The target surface covered by this antibody Fv belonged to an HNH nuclease domain-containing protein from Enterobacterales. It consisted of a helix near the C-terminus, where nonpolar and charged side chains lay side by side, and of neighbouring, mostly looped segments from both ends and the middle of the chain. All structures and effects on binding were computed, and none was measured.

Target: MPQVKAVLTTSIDEEPPASFMLKPKLQRWQNVKWLRWVKSQPCVCCKRPADDPHHIIGHGQYGIGTKAHDLFTIPLCRECHNELHRDPKIWEQKHGSQIVLLFRFLDRSLGIGAIV

Starting design: VH: QVQLVQSGAEVKKPGSSVKVSCKASGYTLFLYFINWVRQAPGQGLEWMGRVFSFLDYTDYAEKFKKRVTITADKSTSTAYMELSSLRSEDTAVYYCARMGLLLIRRSYWGQGTLVTVSS VL: EIVLTQSPDFQSVTPKEKVTITCSANSALQYLYWYQQKPDQSPKLWVHGVSNLASGVPSRFSGSGSGTDFTLTINSLEAEDAATYYCHHGNILGVTFGGGTKVEIK

Structure prediction before any mutation:
């Protein structure tokens, strides 16, 4: 298997603009390479192929309708993704907190070198 | 450049509480964990807990879970650690630090805040 | 819970000699960090990802290891290397430090 480092190198030290902190309409941090990595990974719930990367919802990020930064995404298959949007509370009771799943995924990505 | 600046030294009586602040320069506070680590005189480093303010996530060491509260204020880029029911063995330098899960090749530590607990 | 055990607690070493510090984990780790701390200073990241030297760290330092056993080596001790060294691991379950190894010049 090709090493994960050959697929993606994304520096976590690339920081969004300072204006992000000062305006009511917040600027979203975007990283296409990271999203491609996330999409290539198995669903964190069922291990089937992921659909589009899922941006974390309902945990203190900016406003309804505003996506979290691209870094804060996890791979979900279509079924798990749709289930989450139907009832986030029941979904998190069944699969665990989105936050725990996110940081577990980030920890793995760091450990295997997908993030540098 | 990221800098972490902590509030000044404090002297406290047993049974009281202390709240230490940690102000980050720049907006990166939201994208990283801010950890609280203490060091008693002549002792090693002891992790107390952390906050990831963008997602309102906090995590505490089991030893401190009942006495520590870690928070962050996004508008001021400031994290806080409050330790209650202070005892003499809580005398230590308290550090805030950017480290842990999302730290790859850099860490930033505050200058430390000496908290002395004496009767 | 990850527990990190450092050895030795203390070394007094003649200048130019080799220093070896070990860190043992109670379960296999994919990565480990090392910090250097001098008296009255904040800790500084010294080695990340087991073997990668942080910015500004002299090439006489090296990190190595895998699984449960990790080593920080100073191949020729200099006076400015006298400090306490801590191994560190962090994941979603929390953060832990080794007990520290104090290195002094003999």
């Amino acid at each position: 298997m090709p090493q994960v480092k050959a697929v993606l190198t994304t520096s976590i030290d690339e920081e969004p603009p300072a204006s992000f902190m000062l305006k009511p309409k917040l600027q979203r941090w975007q990283n296409v390479k990271w999203l491609r990595w996330v999409k290539s990974q198995p669903c964190v719930c069922c291990k089937r192929p992921a659909d589009d990367p899922h941006h974390i919802i309902g945990h203190g990020q900016y406003g309804i309708g505003t996506k979290a930064h691209d870094l804060f995404t996890i791979p979900l298959c279509r079924e798990c993704h749709n289930e989450l949007h139907r009832d986030p509370k029941i979904w998190e009771q069944k699969h665990g907190s989105q936050i725990v799943l996110l940081f577990r995924f980030l920890d793995r990505s760091l450990g295997i070198g997908a993030i540098v | 450049q990221v800098q972490l600046v902590q509030s000044g030294a404090e002297v406290k009586k047993p049974g009281s509480s202390v709240k230490v602040s940690c102000k980050a320069s720049g907006y990166t506070l939201f994208l990283y964990f801010i950890n609280w680590v203490r060091q008693a005189p002549g002792q090693g480093l002891e992790w107390m807990g952390r906050v990831f303010s963008f997602l309102d996530y906090t995590d505490y060491a089991e030893k401190f879970k009942k006495r520590v509260t870690i928070t962050a204020d996004k508008s001021t880029s400031t994290a806080y650690m409050e330790l209650s029911s202070l005892r003499s063995e809580d005398t230590a330098v308290y550090y805030c630090a950017r480290m842990g899960l999302l730290l790859i090749r850099r860490s930033y530590w505050g200058q430390g805040t000496l908290v002395t607990v004496s009767s | 819970e990850i527990v990190l055990t450092q050895s030795p607690d203390f070394q007094s070493v003649t200048p130019k000699e080799k220093v070896t510090i070990t860190c043992s984990a109670n379960s296999a780790l994919q990565y480990l960090y090392w910090y250097q701390q001098k008296p009255d200073q904040s800790p500084k990241l010294w080695v990340h990802g087991v073997s990668n030297l942080a910015s500004g760290v002299p090439s006489r330092f090296s990190g190595s290891g895998s699984g449960t056993d990790f080593t920080l080596t100073i191949n020729s001790l200099e006076a400015e290397d006298a400090a306490t060294y801590y191994c560190h691991h962090g994941n979603i379950l929390g953060v832990t430090f080794g007990g520290g190894t104090k290195v002094e010049i003999k």

Residues were numbered sequentially along each chain, without an antibody numbering scheme. Each mutant was made from and compared with the best design so far, called the reference. The first reference was the starting design, which the model could not place reliably on the target.

## Heavy Y27L and L55N

The first mutant exchanged tyrosine for leucine in CDR-H1 and leucine for the polar asparagine in CDR-H2. Neither original residue had contacts that could be trusted. Predicted affinity fell, and the pair was discarded. The mutant's placement was also uncertain, and the loss could not be divided between the replacements.

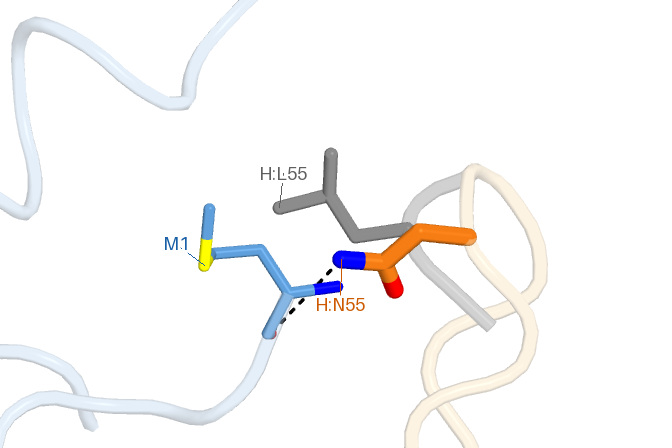
Heavy L55N near target M1, with the old binder laid onto the new pose, the old side chain in gray, the new one in orange and the target in blue. Only one of the repeated predictions is pictured each time, with dashes for its possible hydrogen bonds; some don't hold up in repeat predictions, and the text doesn't count them.

## Heavy Y57K

In CDR-H2, the ring of heavy Y57, whose partners were unknown, gave way to a flexible, positively charged lysine. By the model, this mutant was less likely to bind. No dependable pose emerged to show whether the missing ring or the added charge was responsible.

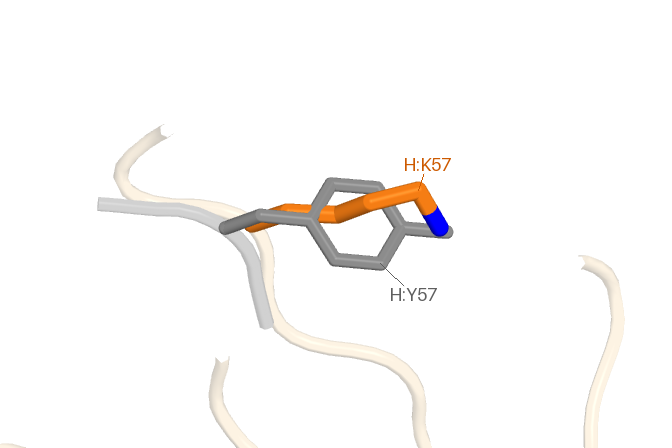
Heavy Y57K, with the old binder laid onto the new pose and no target residue close enough to be drawn.

## Heavy L55Q and light Y31Q

Glutamine replaced both heavy L55 and, in CDR-L1, light Y31, neither of which had assignable contacts. Computed binding went down, and the complex remained unresolved. A polar amide at heavy position 55 had now accompanied a loss twice, though each time alongside another replacement.

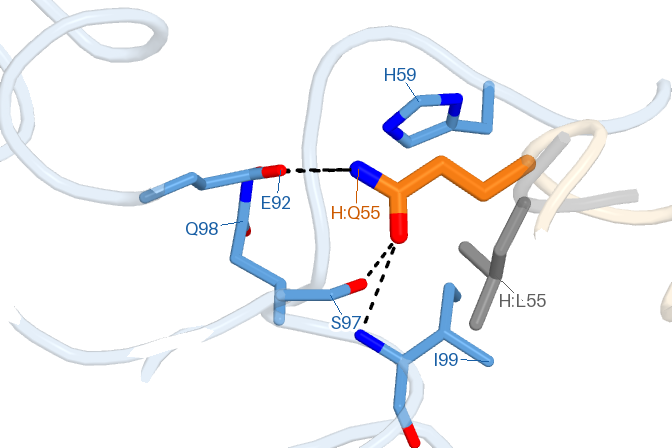
Heavy L55Q with target H59, E92, S97, Q98 and I99, the old binder laid onto the new pose.

## Heavy F33Y and D56Y

These replacements added a hydroxyl to heavy F33 in CDR-H1 and exchanged the acidic heavy D56 for a bulky aromatic residue. What the originals touched was uncertain. The model judged the mutant less likely to bind and gave it no firm orientation, leaving the cause open.

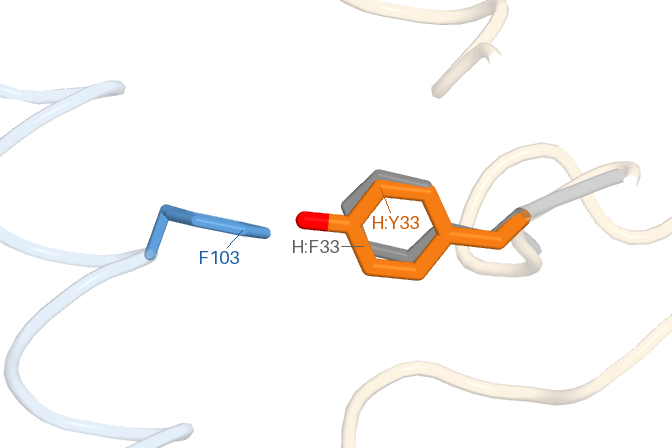
Heavy F33Y beside target F103, with the old binder laid onto the new pose.

## Heavy L55D

Heavy L55, still without known partners, was changed on its own to aspartate. Predicted affinity fell. Although there was again no trustworthy pose, the loss this time belonged to a single position. Together with the asparagine and glutamine mutants, it suggested that the site preferred a nonpolar side chain.

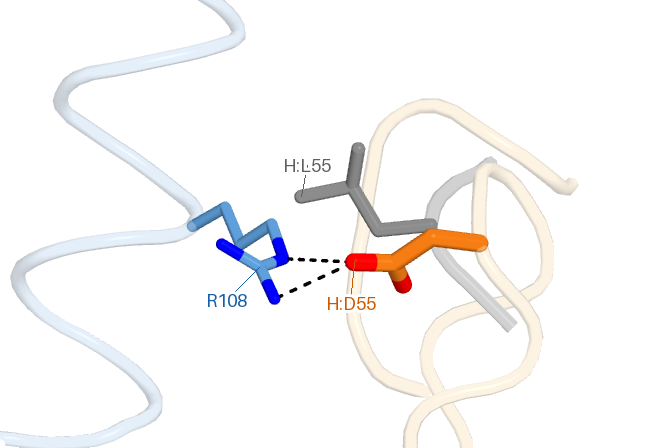
Heavy L55D near target R108, with the old binder laid onto the new pose.

## Heavy Y57H

Histidine put a smaller, more polar ring in place of heavy Y57, whose contacts remained undefined. Computed binding went down, with the placement still in doubt. Since neither lysine nor histidine could stand in for it, tyrosine's larger, less polar ring was plausibly useful.

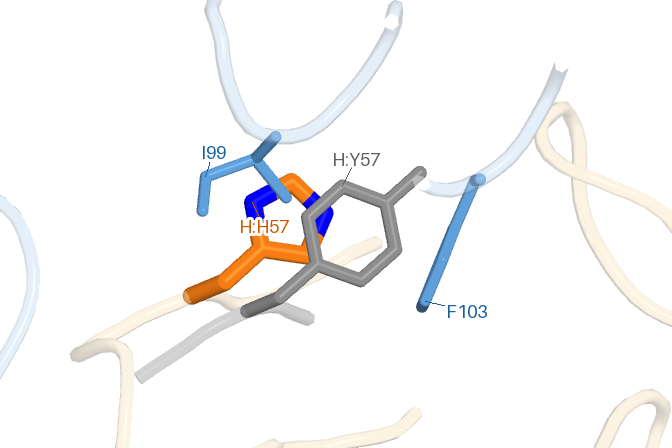
Heavy Y57H with target I99 and F103.

## Heavy L102E

Glutamate replaced the middle of three consecutive leucines in CDR-H3, a residue with no established partner. The result was less likely to bind, by the model, and the starting design remained the reference. The mutant could not be positioned reliably either, so a loss of nonpolar packing was only a possible explanation.

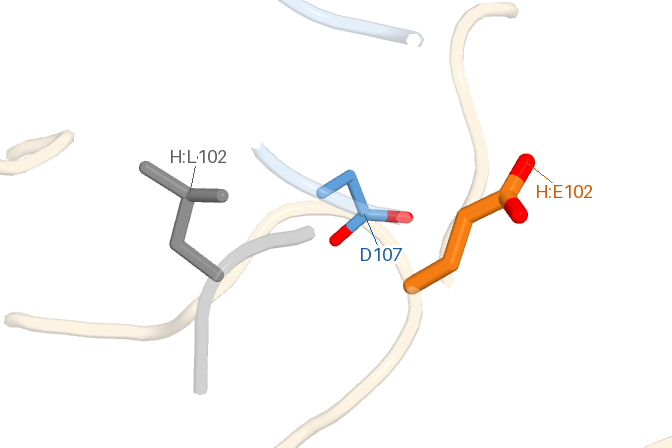
Heavy L102E near target D107, with the old binder laid onto the new pose.

## Heavy G100E

Two positions earlier in the same loop, glutamate replaced heavy G100, which likewise had no known contacts. Predicted affinity rose, and this mutant became the reference.

The Fv now had a pose from which contacts could be read, yet heavy E100 made no lasting contact with the target. Direct interactions therefore did not explain the gain. Glycine allows unusual backbone freedom, and replacing it may have narrowed the range of shapes open to CDR-H3.

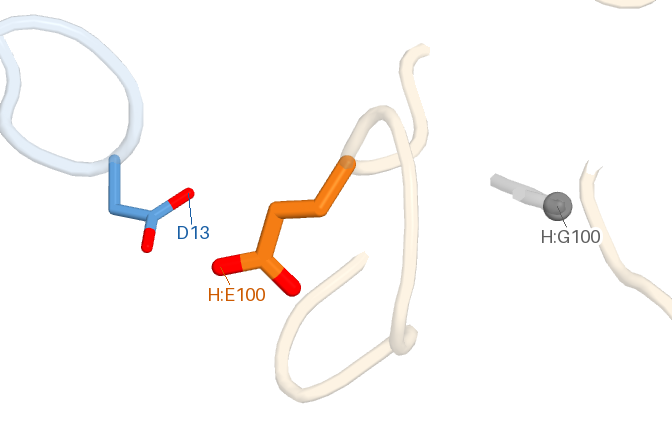
Heavy G100E with target D13, the old binder laid onto the new pose.

## Heavy F33D

In the new reference, heavy F33 rested against target F103 on the helix. When it was replaced by aspartate, computed binding went down sharply. The model could no longer settle on a pose. A short carboxylate is costly to strip of water and offers little surface to a phenyl ring, so it was probably a poor substitute for the aromatic contact.

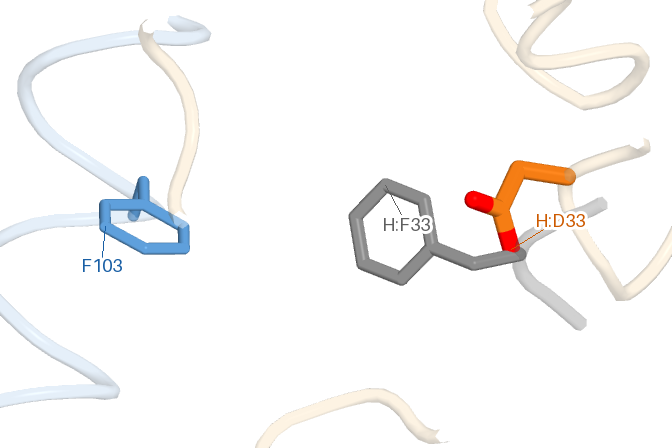
Heavy F33D beside target F103.

## Heavy L55Q and D56Q

Two neighbours in CDR-H2 both became glutamine. Heavy L55 had lain against target Q61, F72 and I99, while heavy D56 had only grazed target H59. The mutant was less likely to bind, by the model, and it lost its defined placement.

Removing leucine from the nonpolar target F72 and I99 was the likelier cause, in keeping with every earlier polar replacement at that position. A contribution from heavy D56Q could not be excluded.

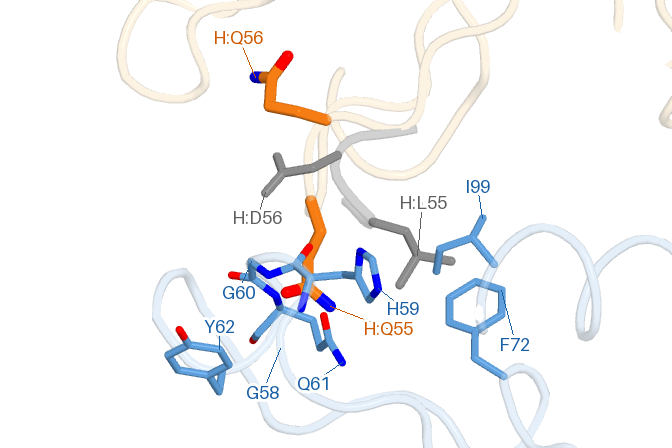
Heavy L55Q and D56Q with target residues including H59, Q61, F72 and I99, the mutant laid onto the earlier design's pose.

## Light I92L

Light I92 in CDR-L3, which touched target F103, was replaced by its isomer leucine. Predicted affinity rose greatly, and the replacement was carried forward with heavy G100E.

Light L92 kept the contact with target F103 and also reached target L106 and D107, a turn further along the helix. Other loops adjusted: heavy L102 left target L110 for I115, heavy L103 gained target V116, and light Q30 met target G111. Leucine branches one carbon further from the backbone than isoleucine does. With size and polarity essentially unchanged, that shape probably let the Fv sit more snugly on the helix.

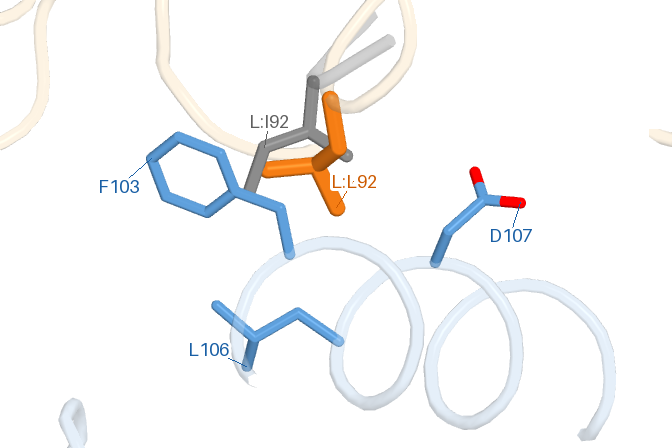
Light I92L with target F103, L106 and D107.

## Light G90A

Alanine added a methyl group at light G90, a CDR-L3 residue with no persistent target contact. Computed binding went up, making this mutant the reference.

The alanine did not engage the target either, but its neighbours shifted. Light N91 came against target D107, and the backbone of light L92 formed a hydrogen bond to the same aspartate. Meanwhile light L93 lost contact with target D107, and heavy L101 with target F103. The benefit appeared indirect, perhaps arising from a stiffer loop that presented its backbone more favorably.

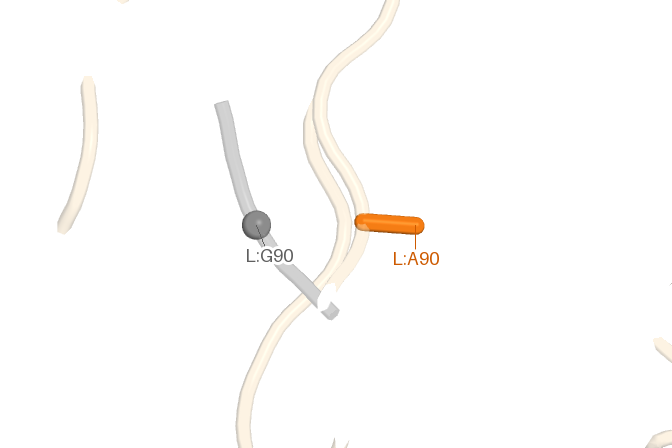
Light G90A, with no target residue close enough to be drawn.

## Heavy F52Y and Y57H

Two CDR-H2 rings changed together: heavy F52, which leaned on target F72, became tyrosine, and heavy Y57, which covered target I99 and F103, became histidine. Predicted affinity fell steeply, and the reference was kept.

No reliable pose survived. Both replacements brought more polar rings to a nonpolar patch, which probably disturbed its packing. Heavy Y57H had already been unfavorable alone in the starting design, but the effect of the new hydroxyl at heavy position 52 was never isolated.

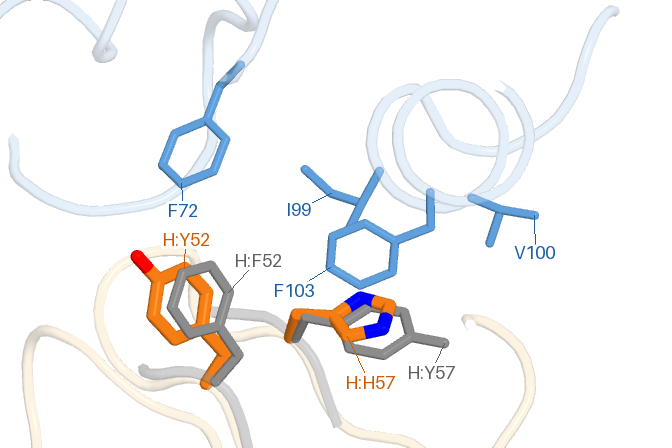
Heavy F52Y and Y57H with target F72, I99, V100 and F103, the mutant laid onto the earlier design's pose.

## Heavy L101F and L103I

In CDR-H3, phenylalanine replaced heavy L101, which touched target F72, and isoleucine replaced heavy L103, which touched target L110 and V116. By the model, the mutant was more likely to bind, and both replacements were retained.

Heavy F101 spanned target F72, F103 and L106, while heavy I103 kept the leucine's partners and added target T10. Elsewhere, heavy F30 gained target I12, heavy F52 gained target F103, and light Q30 formed a hydrogen bond to the backbone of target G111. Packing was lost between heavy F54 and target H69, heavy L102 and target L71, and heavy R105 and target T10. The larger ring may have filled space between the target's loop and helix, but neither replacement could be credited alone.

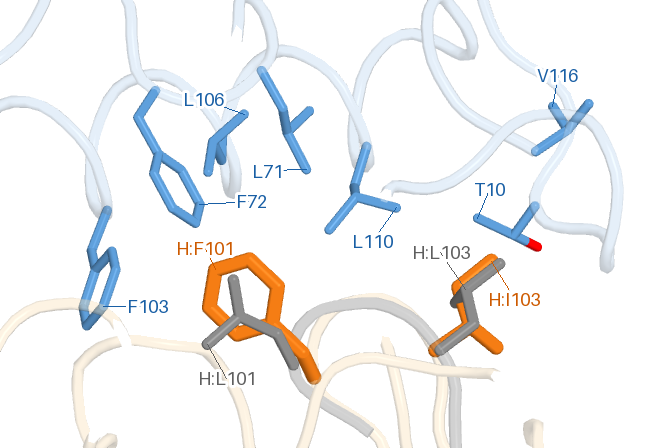
Heavy L101F and L103I with target T10, L71, F72, F103, L106, L110 and V116.

## The resulting design

This last mutant was the best overall, with predicted affinity far above that of the start and a confidently modelled interface. It carried heavy G100E, L101F and L103I together with light G90A and I92L.

Final design: VH: QVQLVQSGAEVKKPGSSVKVSCKASGYTLFLYFINWVRQAPGQGLEWMGRVFSFLDYTDYAEKFKKRVTITADKSTSTAYMELSSLRSEDTAVYYCARMEFLIIRRSYWGQGTLVTVSS VL: EIVLTQSPDFQSVTPKEKVTITCSANSALQYLYWYQQKPDQSPKLWVHGVSNLASGVPSRFSGSGSGTDFTLTINSLEAEDAATYYCHHANLLGVTFGGGTKVEIK

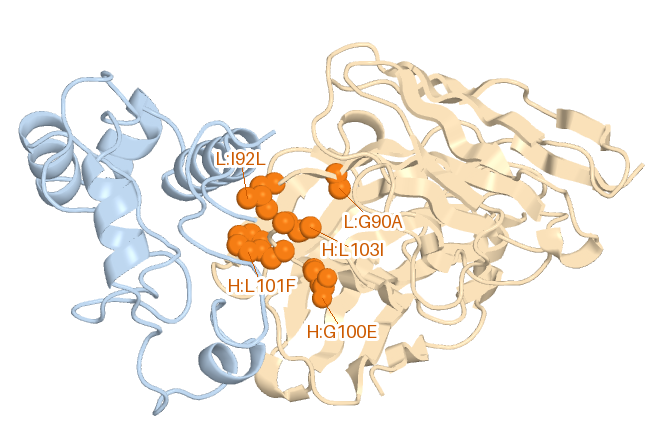
The whole final complex, with the target in pale blue, the binder in pale orange and the side chains that differ from the start as orange spheres.

The predictions favored a binder that covered target F72, I99, F103 and L106 with closely fitting nonpolar side chains. Aromatic rings at heavy positions 33, 52, 57 and 101 and leucines at heavy 55 and light 92 formed this core, and at light 92 leucine served far better than its isomer. Aliphatic residues at heavy 102 and 103 extended the cover toward target T10, L110 and V116. Hydrogen bonds bordered the patch, from heavy R105 to target T10, from light Q30 to the backbone of target G111, and from the light L92 backbone to target D107.

Behind the contacts, the model preferred glutamate at heavy 100 and alanine at light 90 to glycine, possibly because they steadied the loops. The replacements to avoid, by these predictions, were those that put charged or more polar side chains at heavy 33, 55, 57 or 102, where the binder faced the target's largely nonpolar surface.